The target is a histidine kinase/HSP90-like ATPase domain-containing protein from a Latescibacteria bacterium, possibly a single domain of the full protein. Its binding site is largely helical, with both hydrophobic and charged patches.

Target sequence: MEKNFKREISALDEIFSFVDDFVTESRIDDAVAFSIRLAVEELFTNFVRHNTGGLDHIAISLKRDSNQLLIQLKDFQVEPFDMTKVKSVDVDLPLEKRKAGELGIHLVKSIVDKLSYEYSKRTLCVTAIKNLEEQDV

Starting 90-residue minibinder: MTKEERMKKKLDIAKLFFFYLKARLREMKKAGKDDKELEKRILRHAGKAFKKILKELMKDPEAKDAAIELLKDALSSPDGEFFTDIFFNQ

Structure prediction before any mutation:
Amino acid sequence: MEKNFKREISALDEIFSFVDDFVTESRIDDAVAFSIRLAVEELFTNFVRHNTGGLDHIAISLKRDSNQLLIQLKDFQVEPFDMTKVKSVDVDLPLEKRKAGELGIHLVKSIVDKLSYEYSKRTLCVTAIKNLEEQDV
Amino acid sequence: MTKEERMKKKLDIAKLFFFYLKARLREMKKAGKDDKELEKRILRHAGKAFKKILKELMKDPEAKDAAIELLKDALSSPDGEFFTDIFFNQ
């Protein structure tokens, strides 16, 4: 499933409906559905807040291929910005002072199996991959 | 992955959720009225995930003390009402 959404935080209502439709159609359980919702919400919010201009819409693609979920967001006609680069949390860093967007990316990285960034032809593409096992979270 | 490594990873995720929720709550206090209902829904979903992970950690004798301490930190924080609502009213 693929759909374009307006570059606004208020588009999250439509985005959550789109995720819920995908979850129902793909028969995804509630724990995995939460992971999809969090990933999409955080990645979309980071695109909206990163103001380099660009088109007025963001593309979101959700696919299930066997045991693998593919979550992909694209931002068009923009400058490169790797939102997947965040400071390490391996040490006793002052997490209390970090912004929600940075911590959200850390959460996405923790709940998906792969998070990758690509930039080509003025298009940012962020891809999250989650391998489905018989057990949810 | 060993059982110990899995428990440590879950504890790290719980800490990330805790600070993520605090950061979102701080940003919601700065947001205008128009975004607050949507932000509350996002916070509730993340709060439920935090609760679920802490409950799982509390079942493990080796992780229980760390999970209880994190829960105490959440309930005693300036945002304690939010965490109380998530843990006891949901």

At the start, binder helix 1 lies against target Leu38, Leu103, His106 and Leu107, and reaches target Glu42 and the stretch from Leu95 to Ala100. Binder helix 2 meets target Ile9, Leu12, Asp13, Phe34 and Arg37. All structures and changes in binding are computational predictions, not laboratory measurements. Each trial is compared with the baseline, the best design up to that point.

Trial 1 combines H45R, I53Y and E56L in helix 2 and outperforms the starting design in silico. Binder position 45 moves from target Phe34 and Arg37 to target Phe16. Binder Tyr53 and Leu56 both reach target Val137, where their predecessors have no stable contact. The added hydrophobic surface may help, although the three effects cannot be separated. All three substitutions enter the baseline.

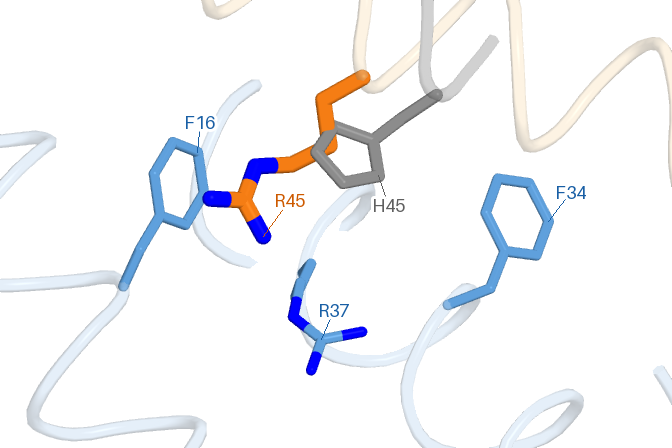
H45R, with the old side chain in gray, the new one in orange and target Phe16, Phe34 and Arg37 in blue. These views use one predicted model apiece and draw its polar contacts as dashes; the discussion ignores those that don't recur across predictions.

Trial 2, L16V with F17D, underperforms by a wide margin in silico. In the baseline, binder Leu16 rests on target Leu103, His106 and Leu107, and binder Phe17 on target Phe34 and Leu107. The variant cannot be placed reliably on the target. Shortening one side chain and putting a charge on the other probably undermines this hydrophobic patch.

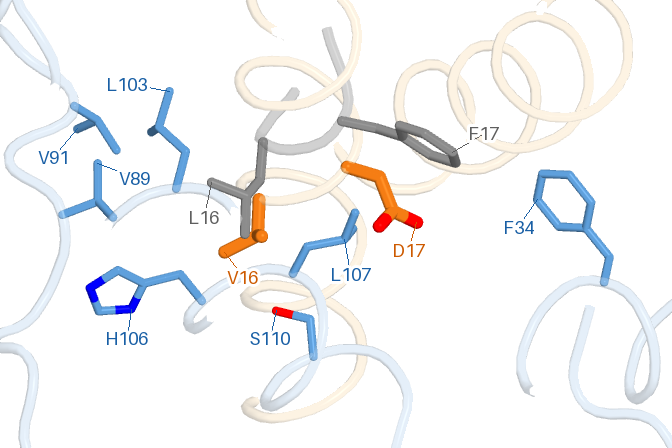
L16V and F17D near target Phe34, Leu103, His106 and Leu107.

In trial 3, E27M alone underperforms the baseline in silico. Binder Glu27 both touches target Ala100 and hydrogen-bonds to its backbone. Methionine keeps the touch but not the bond, and neighboring binder Arg26 loses its hydrogen bond to the backbone of target Arg98. Polar anchoring appears to matter more here than added hydrophobicity.

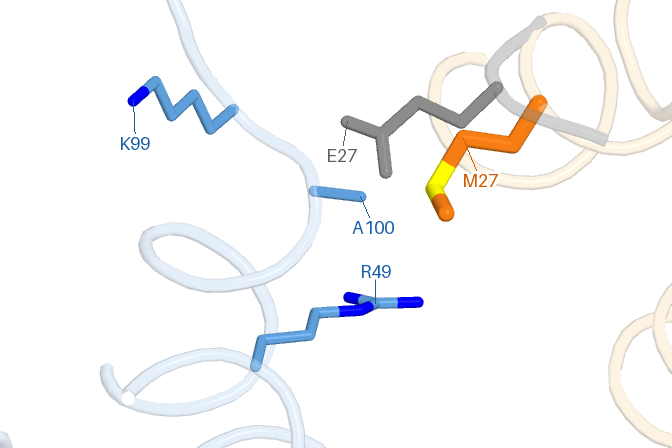
E27M beside target Arg49, Lys99 and Ala100.

Trial 4 introduces A23L, D35I and L38I, and the variant substantially underperforms in silico. Binder Ala23 touches only target Ala100, whereas leucine also meets target Leu95, Arg98, Lys99 and Leu103. Binder position 38 goes from resting on target Ile9 and Ser10 to grazing Ile9 and Asp13, and position 35 stays off the interface. Binder Lys15 loses its salt bridge to target Asp92. The larger residue at 23 may crowd the target loop, but no single substitution can be blamed.

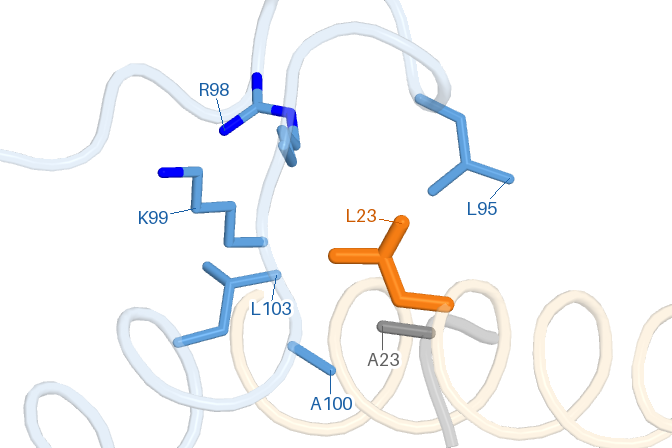
A23L among target Leu95, Arg98, Lys99, Ala100 and Leu103.

With L16P, R24Y and R26N, trial 5 heavily underperforms in silico. No dependable binding mode is predicted. The substitutions remove the hydrophobic side chain of binder Leu16, the salt bridges from binder Arg24 to target Glu41 and Glu42, and the arginine at 26 that hydrogen-bonds to the backbone of target Glu96 and Arg98. Proline may also distort helix 1.

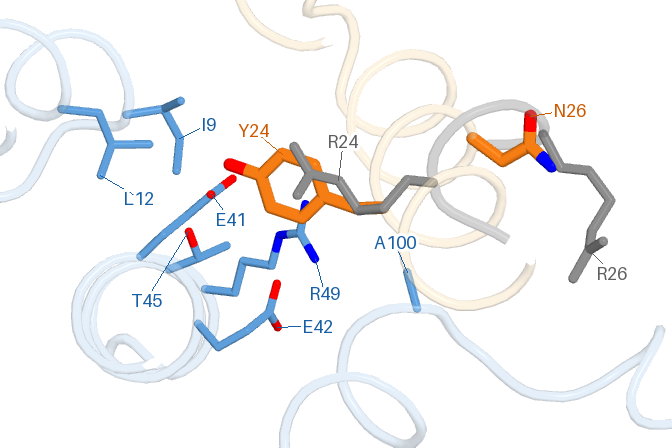
R24Y and R26N, with the variant laid onto the earlier design's pose, near target Glu41, Glu42, Arg49 and Ala100.

Trial 6 tests K15N, E27D and Y53H, which together underperform in silico. Binder Asn15 gives up the lysine's contact with target Val91 and its salt bridge to target Asp92, and binder His53 loses target Val137. Binder Asp27 only brushes target Ala100 and forms no hydrogen bond to it. Aspartate keeps the charge but seems too short, in line with trial 3, although the other losses may also contribute.

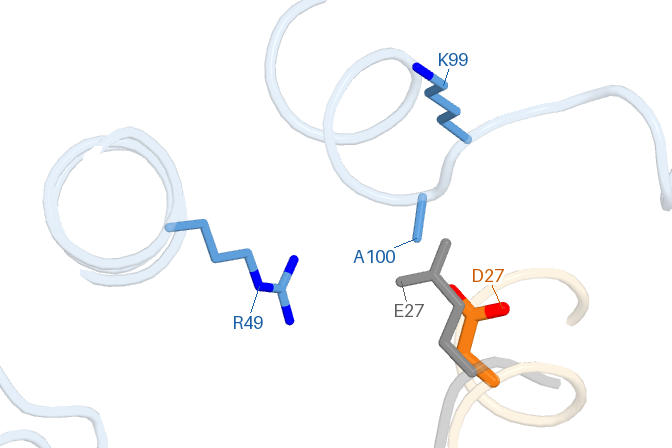
E27D beside target Arg49, Lys99 and Ala100.

The pair L16F and R45G in trial 7 underperforms sharply in silico. The placement of the binder becomes uncertain. Phenylalanine may be too bulky for the space binder Leu16 fills against target Leu103, His106 and Leu107. Glycine removes the side chain that touches target Phe16 and tends to destabilize helices, so either change could be responsible.

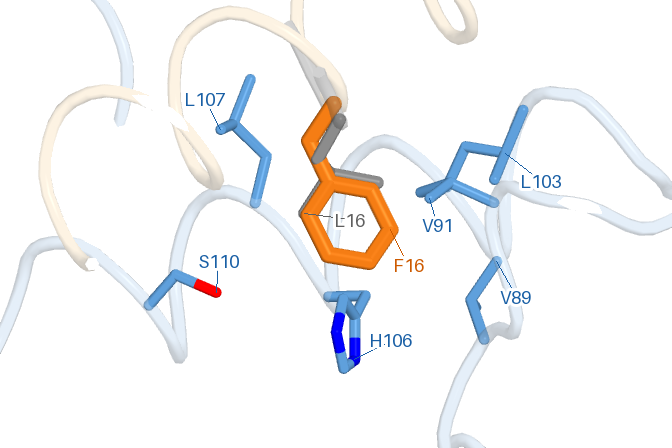
L16F near target Val89, Val91, Leu103, His106 and Leu107.

Trial 8 brings together F19N, R24E and R45L and greatly underperforms in silico. The complex has no well-defined arrangement. Binder Phe19, which lies on target Leu95, becomes polar, and binder Arg45, which lies on target Phe16, loses its charge. Reversing the charge at binder position 24 would set a carboxylate against target Glu41 and Glu42, a plausible source of repulsion.

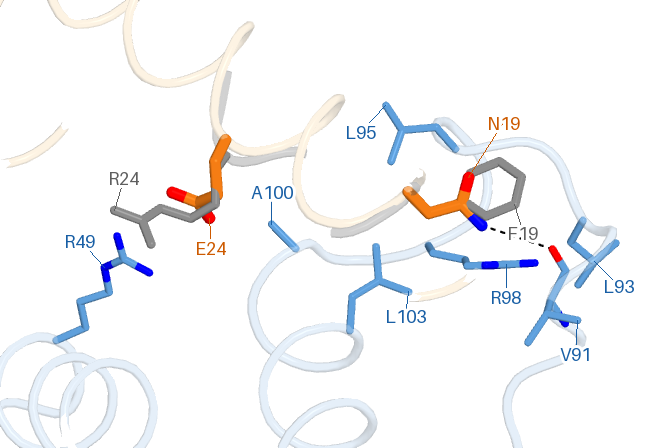
F19N and R24E near target Arg49, Leu95, Ala100 and Leu103.

In trial 9, the single substitution L38E outperforms the baseline in silico. Binder Glu38 keeps the leucine's contact with target Ile9 but not with Ser10. Elsewhere, binder Phe17 gains target Leu38 and binder Arg45 gains target Glu41, while binder Asp12 and Lys15 lose their contacts around target Val91 and Asp92. Glutamate may suit the nearby positive charge of target Arg49, but no salt bridge is seen in this model and the contacts do not clearly explain the gain. L38E is carried forward.

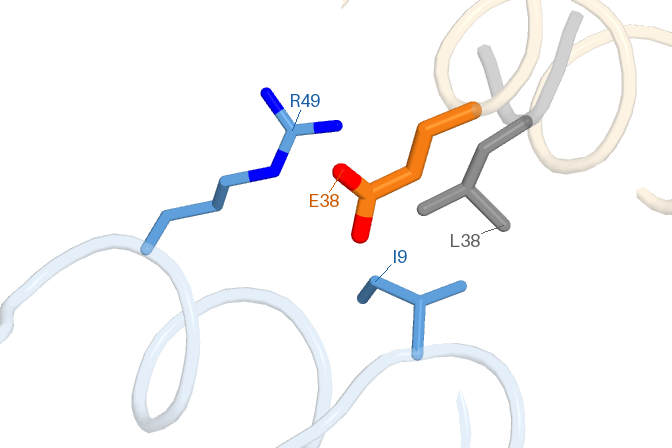
L38E, with the old binder laid onto the new pose, beside target Ile9 and Arg49.

Trial 10 applies F17V and Y53V, and in silico it underperforms by a large margin. In the baseline, binder Phe17 spans target Phe34, Leu38 and Leu107, and binder Tyr53 now also lies against target Phe34. The variant yields no trustworthy complex. Valine is hydrophobic but probably too small to replace these rings, and it is less favorable in a helix.

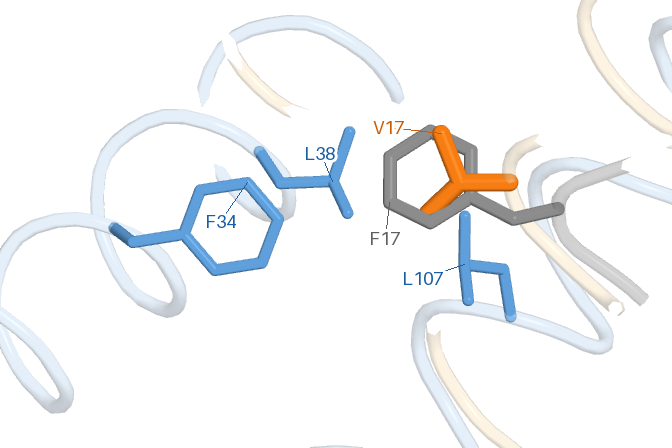
F17V facing target Phe34, Leu38 and Leu107.

F19I and A74V, in trial 11, together outperform the baseline in silico. Binder position 19 shifts from target Leu95 and Glu96 to target Leu103, while position 74 in helix 3 has no stable target contact before or after. Binder Glu38 now forms a salt bridge with target Arg49, and binder Leu56 reaches target Phe34. Isoleucine may fit the hydrophobic patch better, though an indirect effect of Val74 is possible. Both substitutions are retained.

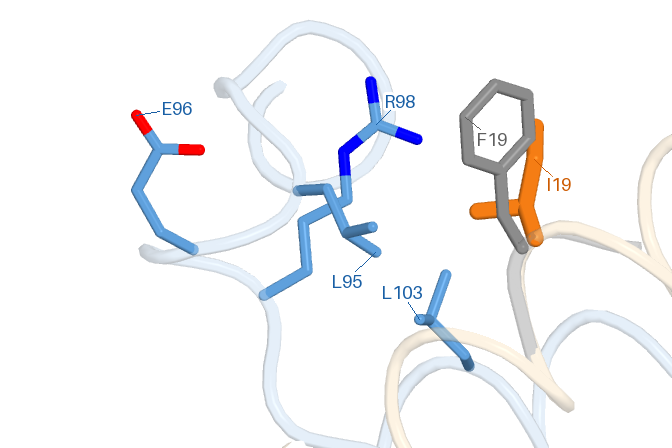
F19I near target Leu95, Glu96, Arg98 and Leu103.

Trial 12, comprising I42L, A49L and K52E, performs on a par with the baseline in silico. Binder position 42 keeps target Ile9, and binder Leu49 reaches target Phe34, Arg37 and Leu38, where alanine only skims Phe34. Binder Glu52 removes the positive charge near target Arg37 but loses target Phe34. The salt bridges from binder Arg24 to target Glu42 and from binder Glu38 to target Arg49 also disappear. Gains and losses may cancel, and the baseline is unchanged.

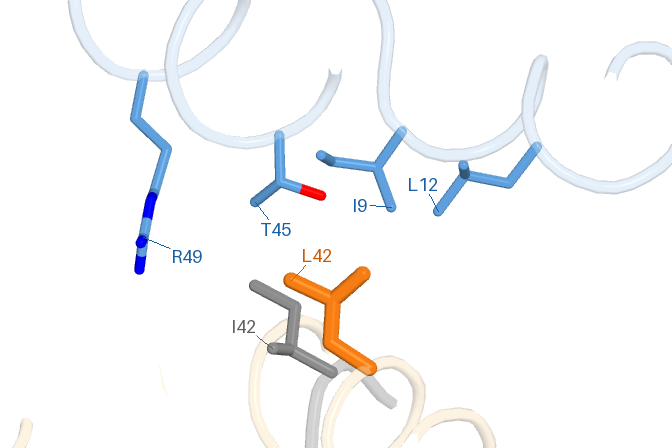
I42L near target Ile9, Leu12, Thr45 and Arg49.

Trial 13 makes L16Y, Y20I and K52F, a set that strongly underperforms in silico. The prediction settles on no reliable pose. Binder Tyr20 hydrogen-bonds to target Glu42 while lying against target Ala100, Leu103, Gly104 and Leu107, and isoleucine cannot supply that bond. Tyrosine at binder position 16 may crowd target His106 and Leu107. The effect of replacing binder Lys52, next to target Phe34 and Arg37, is unresolved.

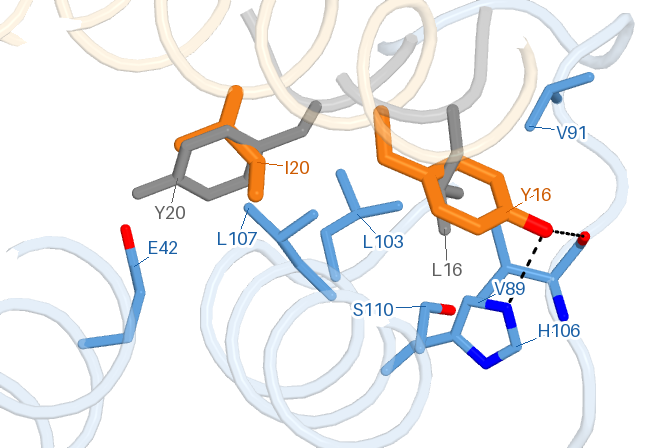
Y20I and L16Y near target Glu42, Leu103, His106 and Leu107.

In trial 14, the combination of Y20H, K52E and F87L outperforms the baseline in silico. Binder His20 preserves the hydrogen bond to target Glu42 and the contacts with target Ala100, Leu103 and Leu107 using a smaller ring. Binder Glu52 stays on target Phe34 without the lysine's likely repulsion from target Arg37, and position 87 in helix 4 remains off the interface. Binder Leu56 gains target Ala31, while binder Glu38 loses its salt bridge to target Arg49. Since K52E also appears in the neutral trial 12, charge relief may not be the whole explanation. All three substitutions join the baseline.

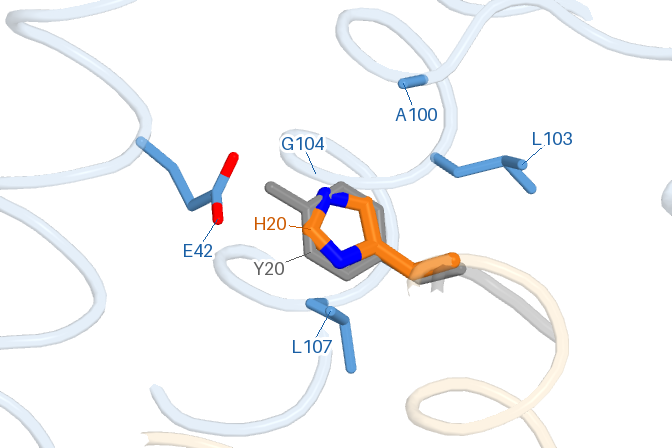
Y20H among target Glu42, Ala100, Leu103, Gly104 and Leu107.

Trial 15, with L54I, S76N and T84Y, roughly matches the baseline in silico. None of these binder positions has a stable target contact before or after, which may explain the tolerance. Binder Arg45 loses its contact with target Glu41 at no evident cost. The substitutions are not kept.

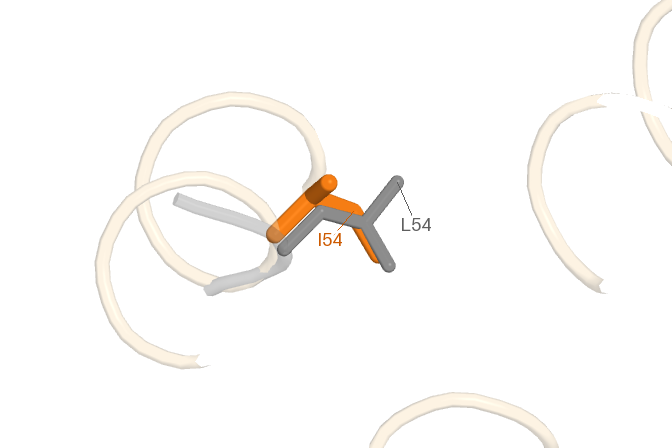
L54I, with no target residue close enough to be drawn.

For K22Y and R24K in trial 16, the result is a large underperformance in silico. Binder position 22 makes no lasting target contact in either form. Binder Lys24 still touches target Ala100 but lacks the arginine's salt bridge to target Glu42, and binder Arg45 switches its salt bridge from target Asp13 to Glu41. Positive charge alone may be insufficient at 24, where arginine offers greater reach and more hydrogen-bond donors, although K22Y is not excluded as a cause.

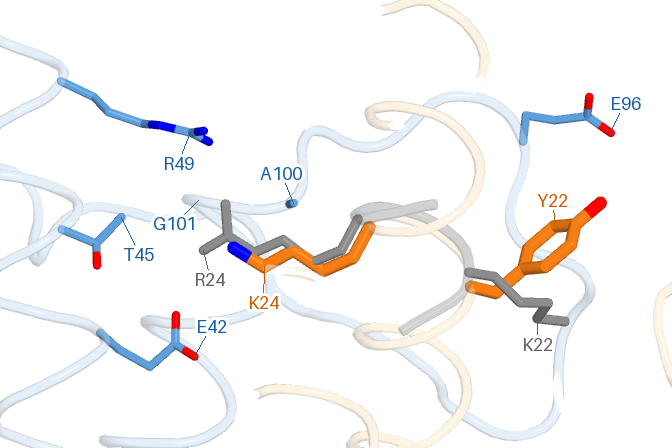
R24K and K22Y near target Glu42, Arg49, Glu96 and Ala100.

Trial 17 pairs F17Y with E39D and underperforms markedly in silico. Binder Tyr17 keeps target Phe34, Leu38 and Leu107, and binder Asp39 keeps the glutamate's salt bridge to target Arg49. Only the contact between binder Leu56 and target Ala31 is lost, which hardly explains so large a decline. Placing a hydroxyl among hydrophobic residues is one possible cost.

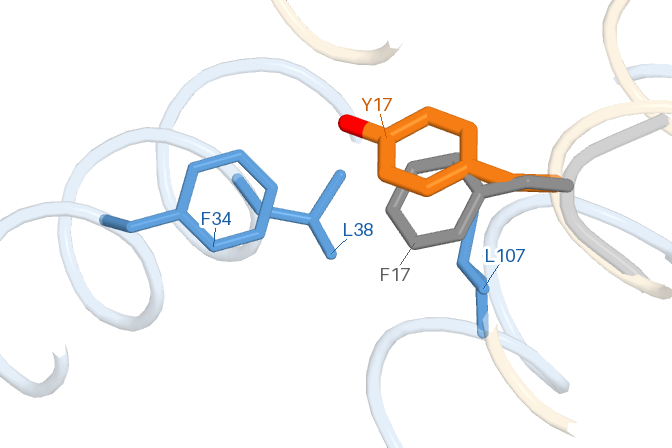
F17Y facing target Phe34, Leu38 and Leu107.

K10N with E39D, in trial 18, also falls far short, underperforming the baseline in silico. Binder Asn10 loses the lysine's contact with target Val137. As in trial 17, binder Asp39 retains the salt bridge to target Arg49 while binder Leu56 loses target Ala31. The shared pattern suggests that the shorter acid may shift helix 2, but E39D is not tested alone.

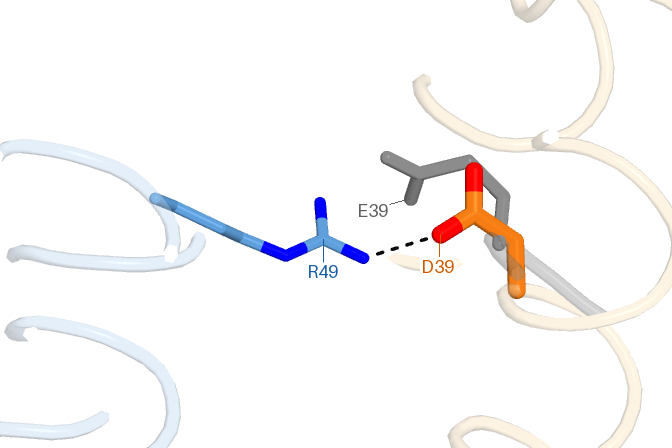
E39D beside target Arg49.

Trial 19 combines K10R and E27P, and the variant underperforms considerably in silico. Binder Arg10 trades target Val137 for a salt bridge with target Asp136. Binder Pro27 loses both the hydrogen bond and the contact with target Ala100, and binder His20 loses Ala100 as well. Proline may disturb helix 1 in addition to removing the anchor, and the new salt bridge does not appear to compensate.

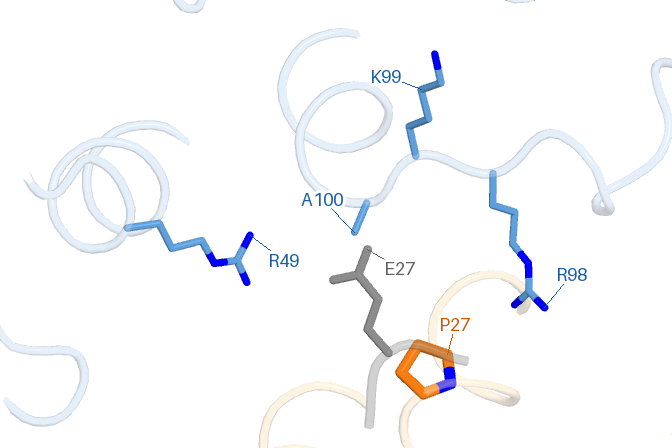
E27P near target Arg49, Arg98, Lys99 and Ala100.

The best design overall is that of trial 14, which carries F19I, Y20H, L38E, H45R, K52E, I53Y, E56L, A74V and F87L. It far outperforms the starting design in silico, and its interface is predicted with confidence.

Final sequence: MTKEERMKKKLDIAKLFFIHLKARLREMKKAGKDDKEEEKRILRRAGKAFKEYLKLLMKDPEAKDAAIELLKDVLSSPDGEFFTDILFNQ

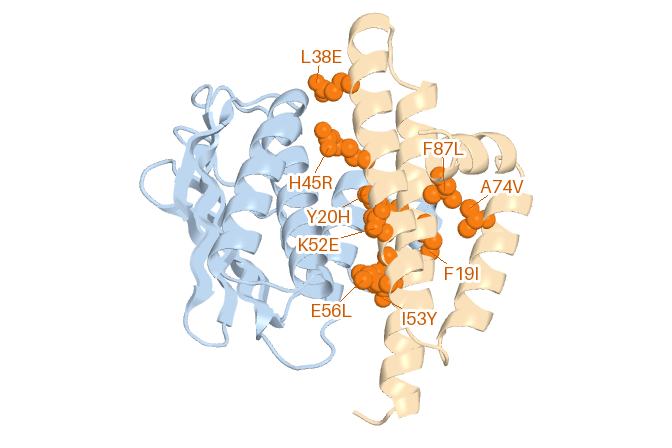
The final complex, with the target in pale blue, the binder in pale orange and side chains that differ from the start as orange spheres.

The predictions favor a binder whose first helix covers target Phe34, Leu38, Leu95, Leu103, His106 and Leu107 with well-sized hydrophobic side chains: leucine at binder position 16, phenylalanine at 17 and isoleucine at 19. Beside these, they favor a ring at 20 that can hydrogen-bond to target Glu42, such as histidine, and an arginine at 24 that pairs with the same residue. Target Ala100 appears best served by a small residue at binder position 23 and a glutamate at 27 that reaches its backbone.

On helix 2, the favored pattern is glutamate at binder positions 38 and 39 near target Ile9 and Arg49, isoleucine at 42 against target Ile9, and arginine at 41 and 45 toward target Asp13. Binder Glu52, Tyr53 and Leu56 gather around target Phe34. The predictions argue against proline in helix 1, changes of size or polarity at 16 and 17, loss of the hydrogen bonds at 20 and 27, and even conservative swaps at 24 and 39. Only the preferences for glutamate over methionine at 27 and over leucine at 38 rest on single substitutions; the rest are inferred from combined changes and modelled contacts.